# Reshaping a nanobody's interface with a YwqK family antitoxin

The target is a toxin-antitoxin system YwqK family antitoxin from Campylobacterales, possibly a single domain of it.

Target sequence: MLKKIVNVAMVLSVCLSIGYAKPLKECKSERDRLNGCVEQRYYDDDRRKLQVETPYKNGKINGVKKVYYESGQLSRETLFENGKANGIMKEYYESGQLSRETLFENGKTNGVVKSYYKSGQLEEEVTYENDKVNGVRKEYYESGKLKKEILYEYDRTITRKEYDESGKLIKSQQNK

Starting nanobody, numbered sequentially along the chain: EVQLVESGGGLVQAGGSLRLSCVASGITISNSYMAWYRQPPGNERDWVATILGSHPFYADSVKGRFTVSRDNAKNTLYLQMNSLEPEDTATYYCWDFLSEIWGQGTLVTVSS

Predicted complex (target, then binder):
């Protein structure tokens, strides 16, 4: 059986190719939430500015939940299965550039969280295991040069190294 | 029924400090994915800081000056803002991933 990482990739591909799937009807009742529907929330009373679109099946959030800026640009999309986030959540700047990717596994952060500058350059990577920071955190200058490298054991900082933009080590610390 | 209520905004001189609060009800905020956003006058809402589990993330413009934290006993998310600049003037919003609710916002005005 394929690993969770592969499942995340397949989920993203399915989301991008759903152009052939019929839109779910809007949720009007709990019966609809059992059979499959989307709940919509708007910025305005005239329902012209969609804010959140939440898919339901079997009475629980199930499918790709989408959140929008008031401009109509996509702000966030998250795959849910049986009421829990399970796959990649992507967040975007209003420009449409990716701002963060978070991997959820059965409602918990589990994997590398990546954050990006508005330029598209990688800003930060943080490794999670079951909602706790466990492993390496890296931060980068917008130039792409390493700024910080921090080792964690279950939310506890073990080592910290920091660099200036020329690449010079300016802080080195080891906690016991 | 989930609610988020921000408070602590106001007028402050440049170089000053404020602490914003976001009191949650209807959810338990420990280990939640929560964030602070801000909307400067006439501009779009920008991300400020996130707390994901125990780990904070910050926009580059606020690193070293702002600190996000939680008080689980009070079910409250905080944003400590130090060394405030006029460019920090905005309405600040709290957001919770699980509830997907925004607060109503609290206005921060930083005068030069």
């Amino acid at each position: 059986m394929l690993k969770k990482i592969v499942n995340v990739a397949m989920v993203l591909s399915v989301c991008l190719s759903i152009g052939y799937a019929k839109p779910l009807k809007e949720c009007k009742s709990e019966r609809d939430r059992l059979n499959g529907c989307v709940e919509q929330r708007y910025y305005d009373d005239d329902r012209r500015k969609l804010q959140v679109e939440t898919p339901y099946k079997n009475g629980k959030i199930n499918g790709v939940k989408k959140v929008y800026y008031e401009s109509g640009q996509l702000s966030r999309e998250t795959l849910f299965e049986n009421g829990k986030a399970n796959g990649i959540m992507k967040e975007y700047y209003e420009s449409g550039q990716l701002s963060r990717e978070t991997l959820f596994e059965n409602g918990k952060t589990n994997g590398v969280v990546k954050s990006y500058y508005k330029s598209g350059q990688l800003e930060e990577e943080v490794t999670y295991e079951n909602d706790k920071v466990n492993g390496v955190r890296k931060e980068y200058y917008e130039s792409g040069k390493l700024k910080k490298e921090i080792l964690y054991e279950y939310d506890r900082t073990i080592t910290r190294k920091e660099y200036d933009e020329s690449g010079k080590l300016i802080k080195s610390q080891q906690n016991k | 029924e989930v609610q988020l209520v921000e408070s602590g905004g106001g007028l402050v001189q440049a170089g000053g400090s404020l602490r914003l609060s976001c009191v949650a009800s209807g959810i338990t905020i420990s280990n939640s994915y929560m964030a602070w956003y801000r909307q400067p006058p006439g501009n779009e809402r920008d991300w400020v800081a996130t707390i994901l589990g125990s780990h904070p993330f910050y926009a580059d413009s606020v690193k070293g000056r702002f600190t996000v934290s939680r008080d689980n006993a009070k079910n409250t998310l905080y944003l400590q803002m130090n060394s405030l600049e006029p460019e920090d003037t905005a309405t600040y919003y709290c957001w919770d991933f699980l509830s997907e609710i925004w607060g109503q916002g609290t206005l921060v005005t930083v005068s030069s």

Nothing here has been measured, and every structure and change in binding is a model's prediction.

## CDR2 and CDR1 against the target's strands

The first mutant combines p.Leu52Val and p.His55Glu, and its predicted engagement with the target fades sharply. In the parent sequence, the best design so far, binder Leu52 rests against target Val113 and Tyr128, with a backbone hydrogen bond to the latter. Binder His55 lies against target Val126, Val133, Arg137 and Tyr152 and hydrogen-bonds to Arg137. The mutant cannot be placed reliably on the target. A carboxylate among valines may be costly, but the shorter side chain at 52 could also be responsible. Neither mutation is kept.

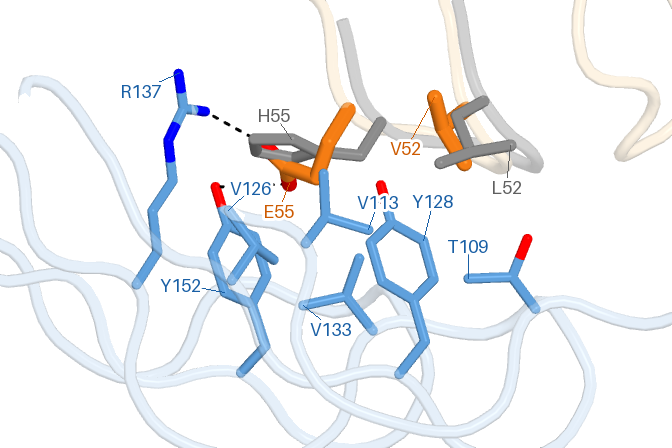
The p.Leu52Val and p.His55Glu sites, with old side chains in gray, new ones in orange, and target residues including Val113, Tyr128 and Arg137 in blue. In every panel, a dashed line is a polar contact in that particular model; some don't hold up in repeat predictions, and the text doesn't count them.

With p.Ser54Arg and p.His55Ile, the binder is expected to bind about as before. Binder Arg54 stays against target Asp155, as serine does, and hydrogen-bonds to its backbone. Binder Ile55 loses the hydrogen bond to target Arg137 but keeps histidine's packing partners and adds Tyr128. Gains and losses may cancel, and the parent sequence stays.

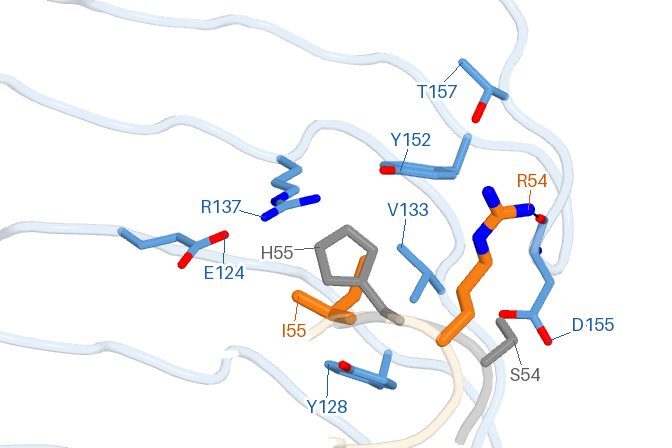
The p.Ser54Arg and p.His55Ile sites beside target Tyr128, Arg137 and Asp155.

With p.Tyr33Ser and p.Leu52Gly, the binder's modelled hold loosens greatly. Binder Tyr33, in CDR1, leans on target Met89 and hydrogen-bonds to Glu91 and Arg100. Serine is probably too short to do the same, while glycine removes the side chain that meets target Val113 and Tyr128. No dependable complex emerges, and the pair is dropped without either mutation being singled out.

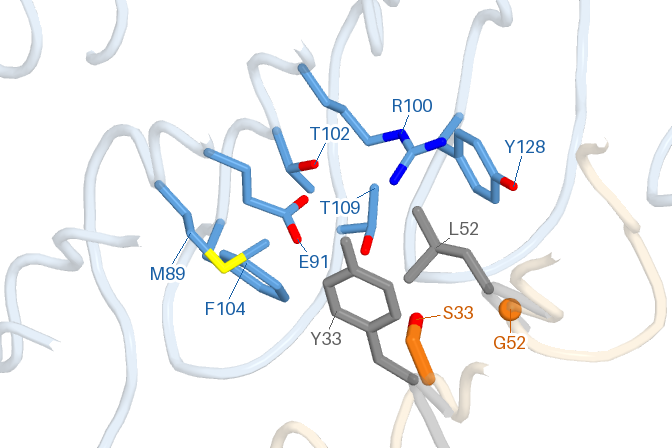
The p.Tyr33Ser and p.Leu52Gly mutant laid onto the parent's pose, near target Met89, Glu91, Arg100 and Tyr128.

## Charge and packing in CDR3 and CDR2

The p.Glu100Lys mutant's computed engagement falls steeply. Binder Glu100, in CDR3, lies along target Lys65 in a salt bridge, and its backbone hydrogen-bonds to target Arg41. Lysine would set one positive charge against another, which may explain why the mutant finds no convincing binding position. Glutamate stays.

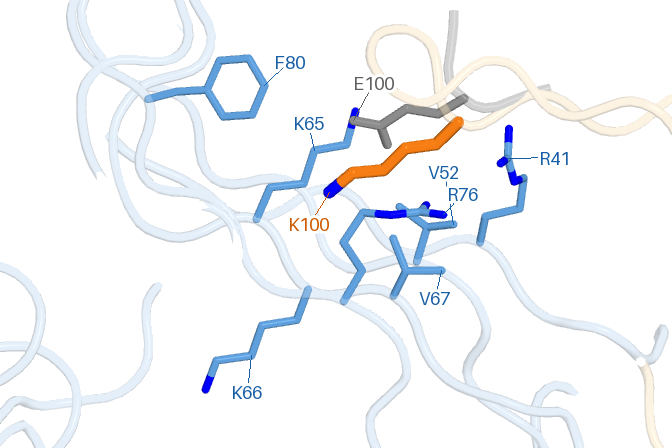
The p.Glu100Lys mutant laid onto the parent's pose, near target Arg41, Lys65 and Arg76.

With p.Ser54Gly and p.Phe97Met, the binder is predicted to bind much as it already does. Binder Gly54 gives up serine's contact with target Asp155. Binder Phe97 touches target Arg76, Thr78, Phe80, Met89 and Phe104, whereas methionine keeps only Met89 and Phe104. Neither the Asp155 contact nor the ring's wider reach appears essential, but the mutant offers no clear gain and is not adopted.

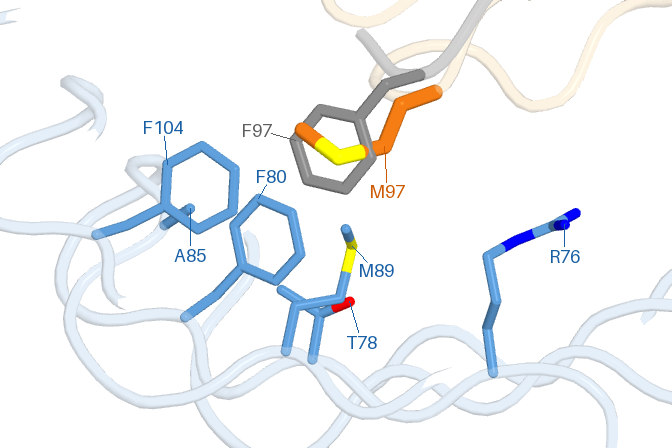
The p.Phe97Met site among target Arg76, Phe80, Met89 and Phe104.

With p.Leu52Thr and p.Leu98Gln, the predicted hold tightens. Binder Thr52 gives up leucine's contact with target Val113, preserves the packing and backbone hydrogen bond with Tyr128, and adds a hydrogen bond to target Thr109. Binder Leu98 has no lasting contact, and Gln98 only grazes target Lys65. Elsewhere, binder Asn31 settles against target Asp131, and binder Tyr33 against target Thr102. Pairing a small hydroxyl side chain with Thr109 is a plausible benefit, although the effects of the mutations cannot be separated. Both enter the parent sequence.

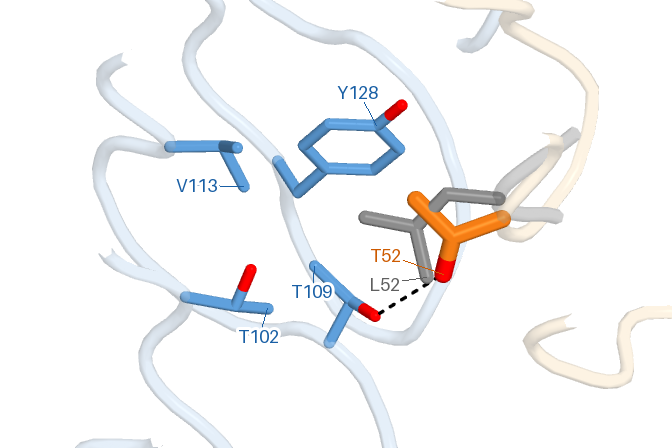
The p.Leu52Thr site with target Thr102, Thr109, Val113 and Tyr128.

The p.Phe97Leu mutant's modelled engagement intensifies. In the current parent sequence, the ring spans target Arg76, Thr78, Phe80, Ala85, Met89 and Phe104. Leucine touches just Met89 and Phe104, while neighbouring binder Gln98 gains a hydrogen bond to the backbone of target Gly83. A compact hydrophobic side chain may cover the part of the patch that matters while letting the loop settle. The mutation is carried forward.

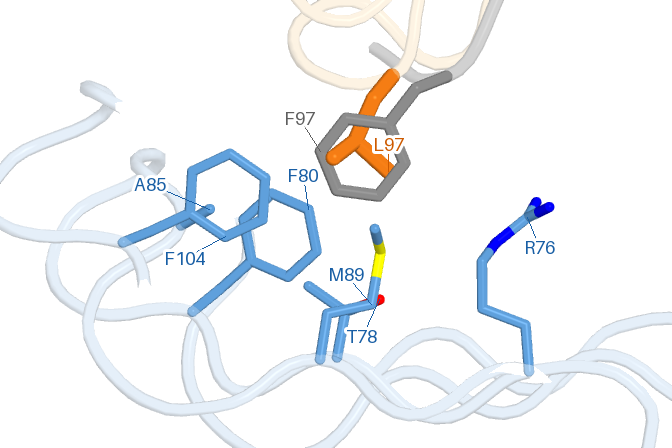
The p.Phe97Leu site with target Phe80, Ala85, Met89 and Phe104.

With p.Phe57Trp, the binder is expected to bind about as avidly as before. Binder Phe57, in CDR2, sits against target Arg100, Val113 and Val126. Tryptophan trades Val126 for Tyr128 and hydrogen-bonds to target Ser115 and Glu124, and binder Asp60 is no longer close to the like charge of target Glu123. These contacts look favorable and do not explain the lack of gain. Phe57 remains.

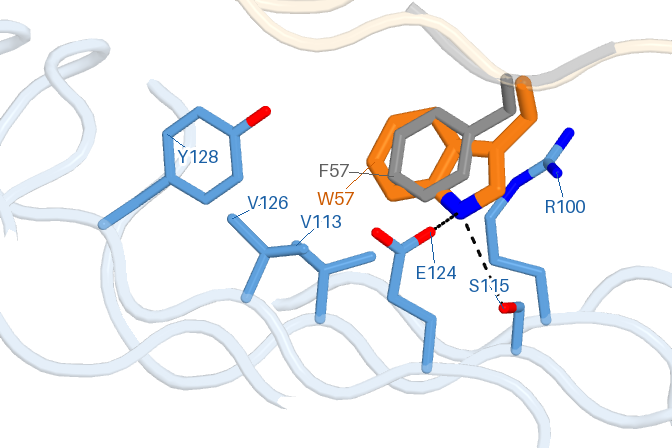
The p.Phe57Trp site with target Arg100, Ser115, Glu124 and Tyr128.

With p.Glu100Asp, the computed hold on the target grows firmer. Aspartate retains the salt bridge to target Lys65 without glutamate's packing against it, and binder Gln98 adds a hydrogen bond to the backbone of target Ala85. Carrying the same charge on a shorter side chain may seat CDR3 better. Asp100 joins the parent sequence.

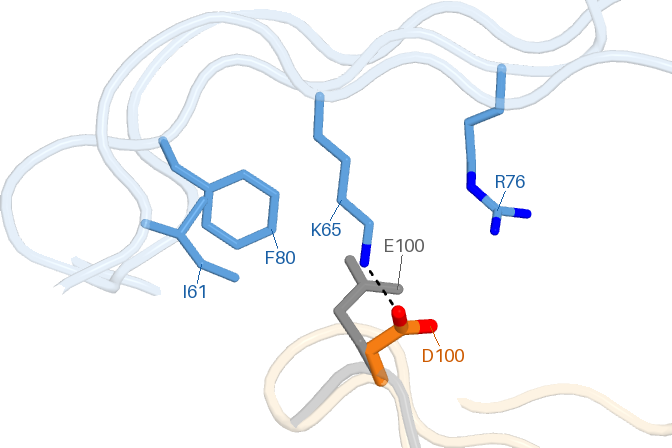
The p.Glu100Asp site with target Ile61, Lys65, Arg76 and Phe80.

## Around target Met89, Glu91 and Arg100

For the mutant carrying p.Tyr33His and p.Trp95Tyr, predicted engagement weakens drastically. Binder Tyr33 now nestles against target Met89, Thr102 and Phe104 while hydrogen-bonding to Glu91 and Arg100, and binder Trp95 lies against target Arg76. The smaller rings may fall short of these partners, but the mutant has no trustworthy placement, and either mutation could be responsible. Both are discarded.

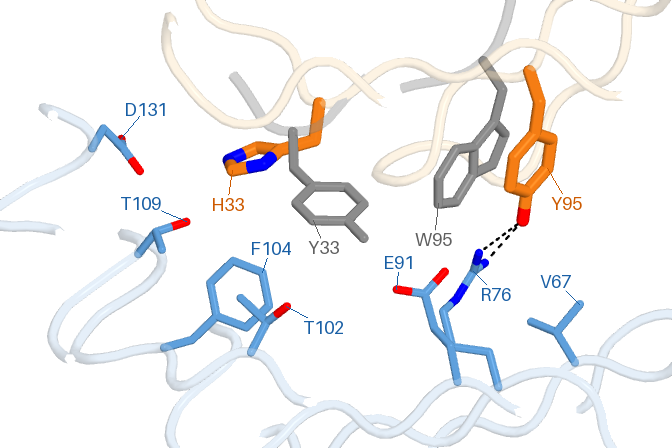
The p.Tyr33His and p.Trp95Tyr sites with target Arg76, Glu91, Thr102 and Phe104.

With p.Tyr33Leu alone, the binder is expected to bind far less avidly. Of tyrosine's partners, leucine reaches only target Phe104, and its side chain cannot hydrogen-bond to Glu91 or Arg100. The disturbance spreads: binder Thr52 now touches target Thr109 without a hydrogen bond, and binder Gln98 loses its bond to target Ala85. Hydrophobic character alone seems insufficient, and tyrosine is retained.

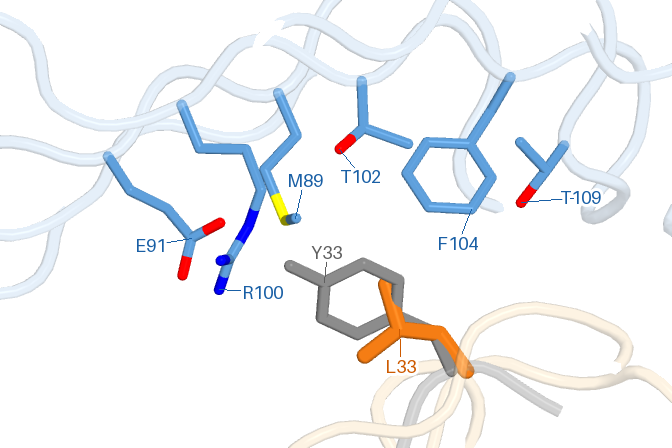
The p.Tyr33Leu site with target Met89, Glu91, Arg100 and Phe104.

With p.Tyr33Trp, the modelled hold slackens severely. Tryptophan still meets target Met89 and Phe104, but loses Thr102 and the hydrogen bonds to Glu91 and Arg100. Binder Gln98 also switches a hydrogen bond from the backbone of target Gly83 to that of Gly107. A larger ring apparently cannot replace a well-placed hydroxyl, so the parent sequence stands.

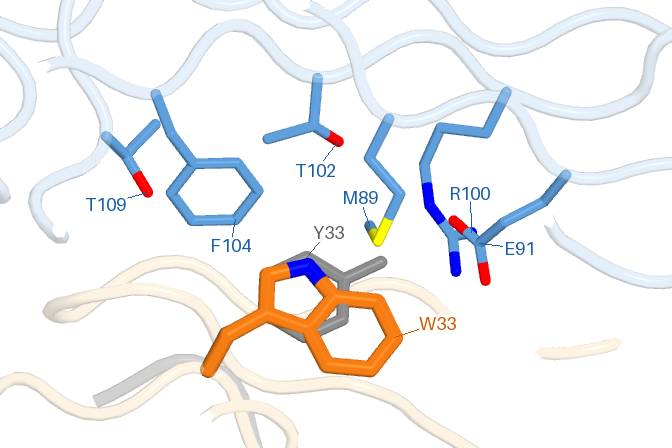
The p.Tyr33Trp site with target Met89, Glu91, Thr102 and Phe104.

## Loop shape and polar contacts across the CDRs

The p.Gly53Pro mutant's computed engagement drops a long way. Binder Gly53 merely brushes target Tyr128 and Asp131, yet proline leaves the complex without a reliable arrangement. Lost contacts hardly account for this. Proline's ring may instead forbid a backbone shape that CDR2 needs, or crowd the target. Glycine is kept.

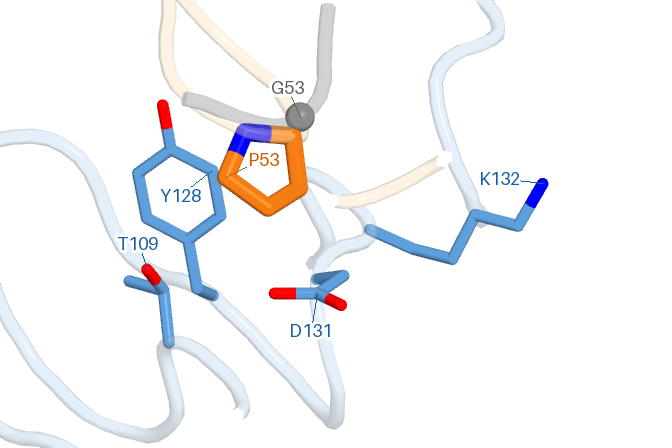
The p.Gly53Pro mutant laid onto the parent's pose, near target Thr109, Tyr128 and Asp131.

With p.His55Leu, the binder is predicted to bind less avidly. In this parent sequence, binder His55 hydrogen-bonds to target Glu124 and rests against Glu124, Val126 and Arg137. Leucine contacts target Val126, Val133 and Arg137, while binder Phe57 comes into contact with Glu124. The new packing seems not to repay the lost hydrogen bond, and the mutation is set aside.

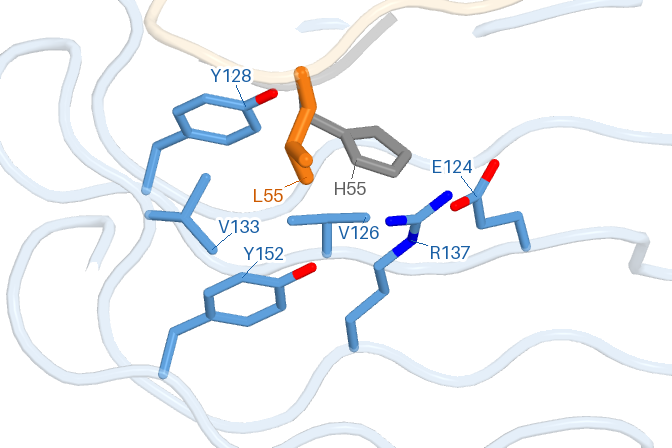
The p.His55Leu site with target Glu124, Val126, Val133 and Arg137.

With p.Tyr33Ile, the expected hold becomes far looser. The model finds no settled complex. Isoleucine lacks both the ring that covers target Met89, Thr102 and Phe104 and the hydroxyl that can reach Glu91 and Arg100. Every replacement tried here lacks that combination, which probably explains their shared outcome. Tyr33 stays.

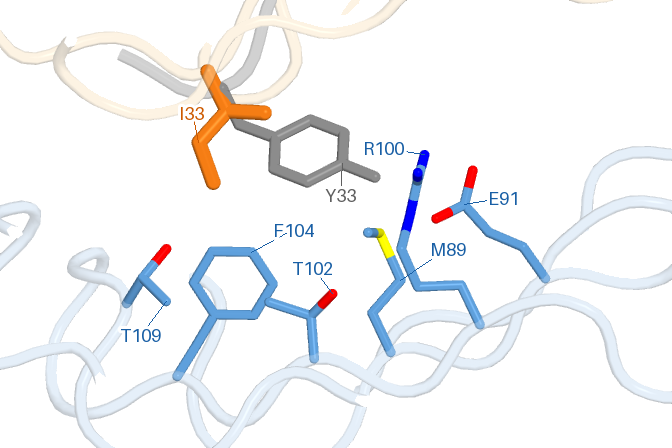
The p.Tyr33Ile site with target Met89, Glu91, Arg100 and Thr102.

With p.Gln98Thr and p.Asp100Glu together, predicted engagement fades greatly. Binder Gln98 hydrogen-bonds to the backbone of target Gly83 and Ala85, whereas the shorter threonine makes no persistent contact. Binder Glu100 keeps the salt bridge to target Lys65 and again lies along it. Glutamate has already compared unfavorably with aspartate, but the larger loss here suggests that glutamine's reach matters too. Neither mutation is retained.

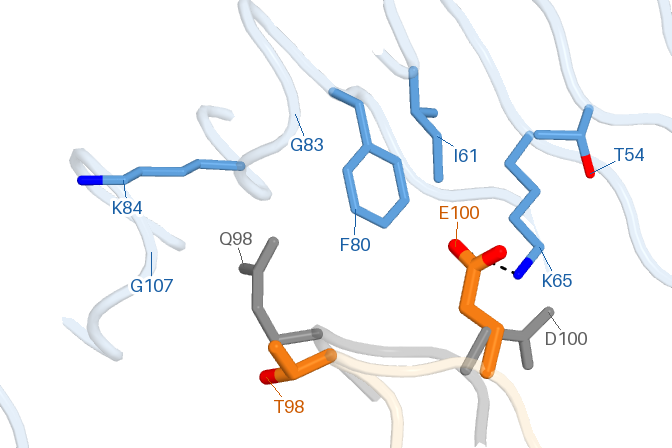
The p.Gln98Thr and p.Asp100Glu sites with target Lys65, Phe80, Gly83 and Lys84.

With p.Asp100Leu, the binder is expected to bind much more weakly. Leucine resembles aspartate in shape but cannot form its salt bridge to target Lys65, and no credible bound arrangement results. Together with the lysine mutant, this points to a need for negative charge. Asp100 remains.

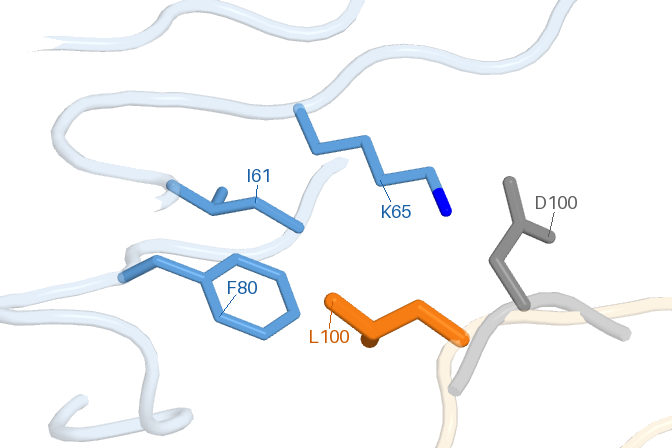
The p.Asp100Leu site with target Ile61, Lys65 and Phe80.

With p.His55Phe, the modelled hold loosens. Phenylalanine meets target Glu124, Val126 and Arg137 just as histidine does, but lacks the hydrogen bond to Glu124. As with leucine, that polar contact seems to be what is missed. The earlier tolerance of isoleucine comes alongside p.Ser54Arg and in a parent sequence whose His55 bonds to Arg137 instead, so the preference may depend on context. Histidine is kept.

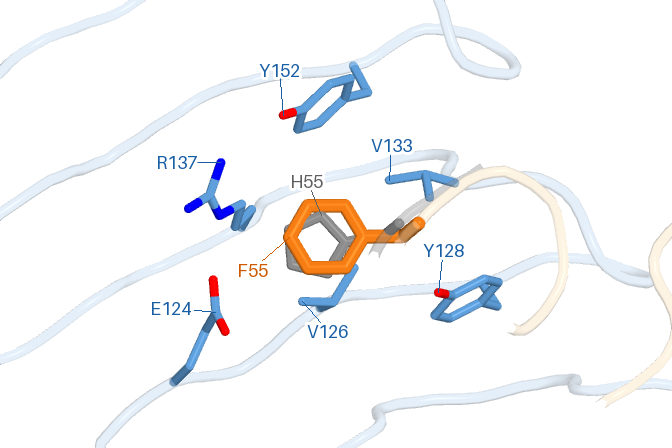
The p.His55Phe site with target Glu124, Val126 and Arg137.

## The interface as a whole

The best design carries p.Leu52Thr, p.Phe97Leu, p.Leu98Gln and p.Glu100Asp. It is predicted to bind far better than the starting nanobody, and its interface is modelled with confidence.

Final sequence: EVQLVESGGGLVQAGGSLRLSCVASGITISNSYMAWYRQPPGNERDWVATITGSHPFYADSVKGRFTVSRDNAKNTLYLQMNSLEPEDTATYYCWDLQSDIWGQGTLVTVSS

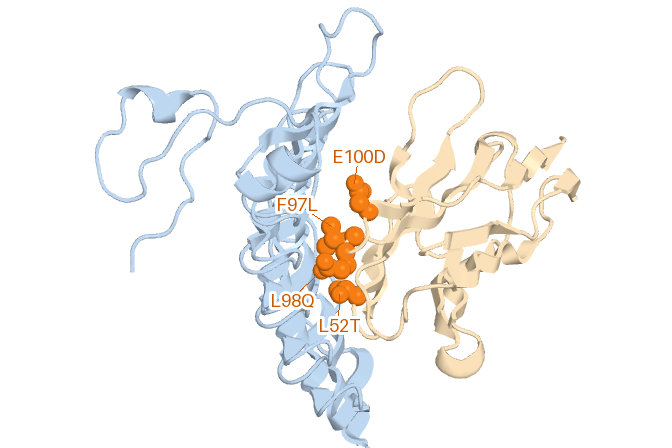
The whole final complex, with the target in pale blue, the binder in pale orange, and side chains that differ from the start as orange spheres.

The predictions favor tyrosine at binder position 33, where it both packs against target Met89, Thr102 and Phe104 and hydrogen-bonds to Glu91 and Arg100. In CDR3 they favor a compact hydrophobic leucine at 97 against target Met89 and Phe104, and an acid at 100, preferably aspartate, opposite target Lys65. In CDR2 they favor histidine at 55, bonded to target Glu124, and glycine over proline at 53.

Binder Thr52, bonded to target Thr109, and binder Gln98, reaching the backbone of target Gly83 and Ala85, are favored as a pair, though neither is tested alone. Binder position 54 appears tolerant, and 57 accepts phenylalanine or tryptophan.

The predictions argue against replacing binder Tyr33, putting proline at 53, placing leucine or phenylalanine at 55, and removing or reversing the charge at 100. On this surface, they favor polar groups of suitable reach beside snug hydrophobic packing over added bulk.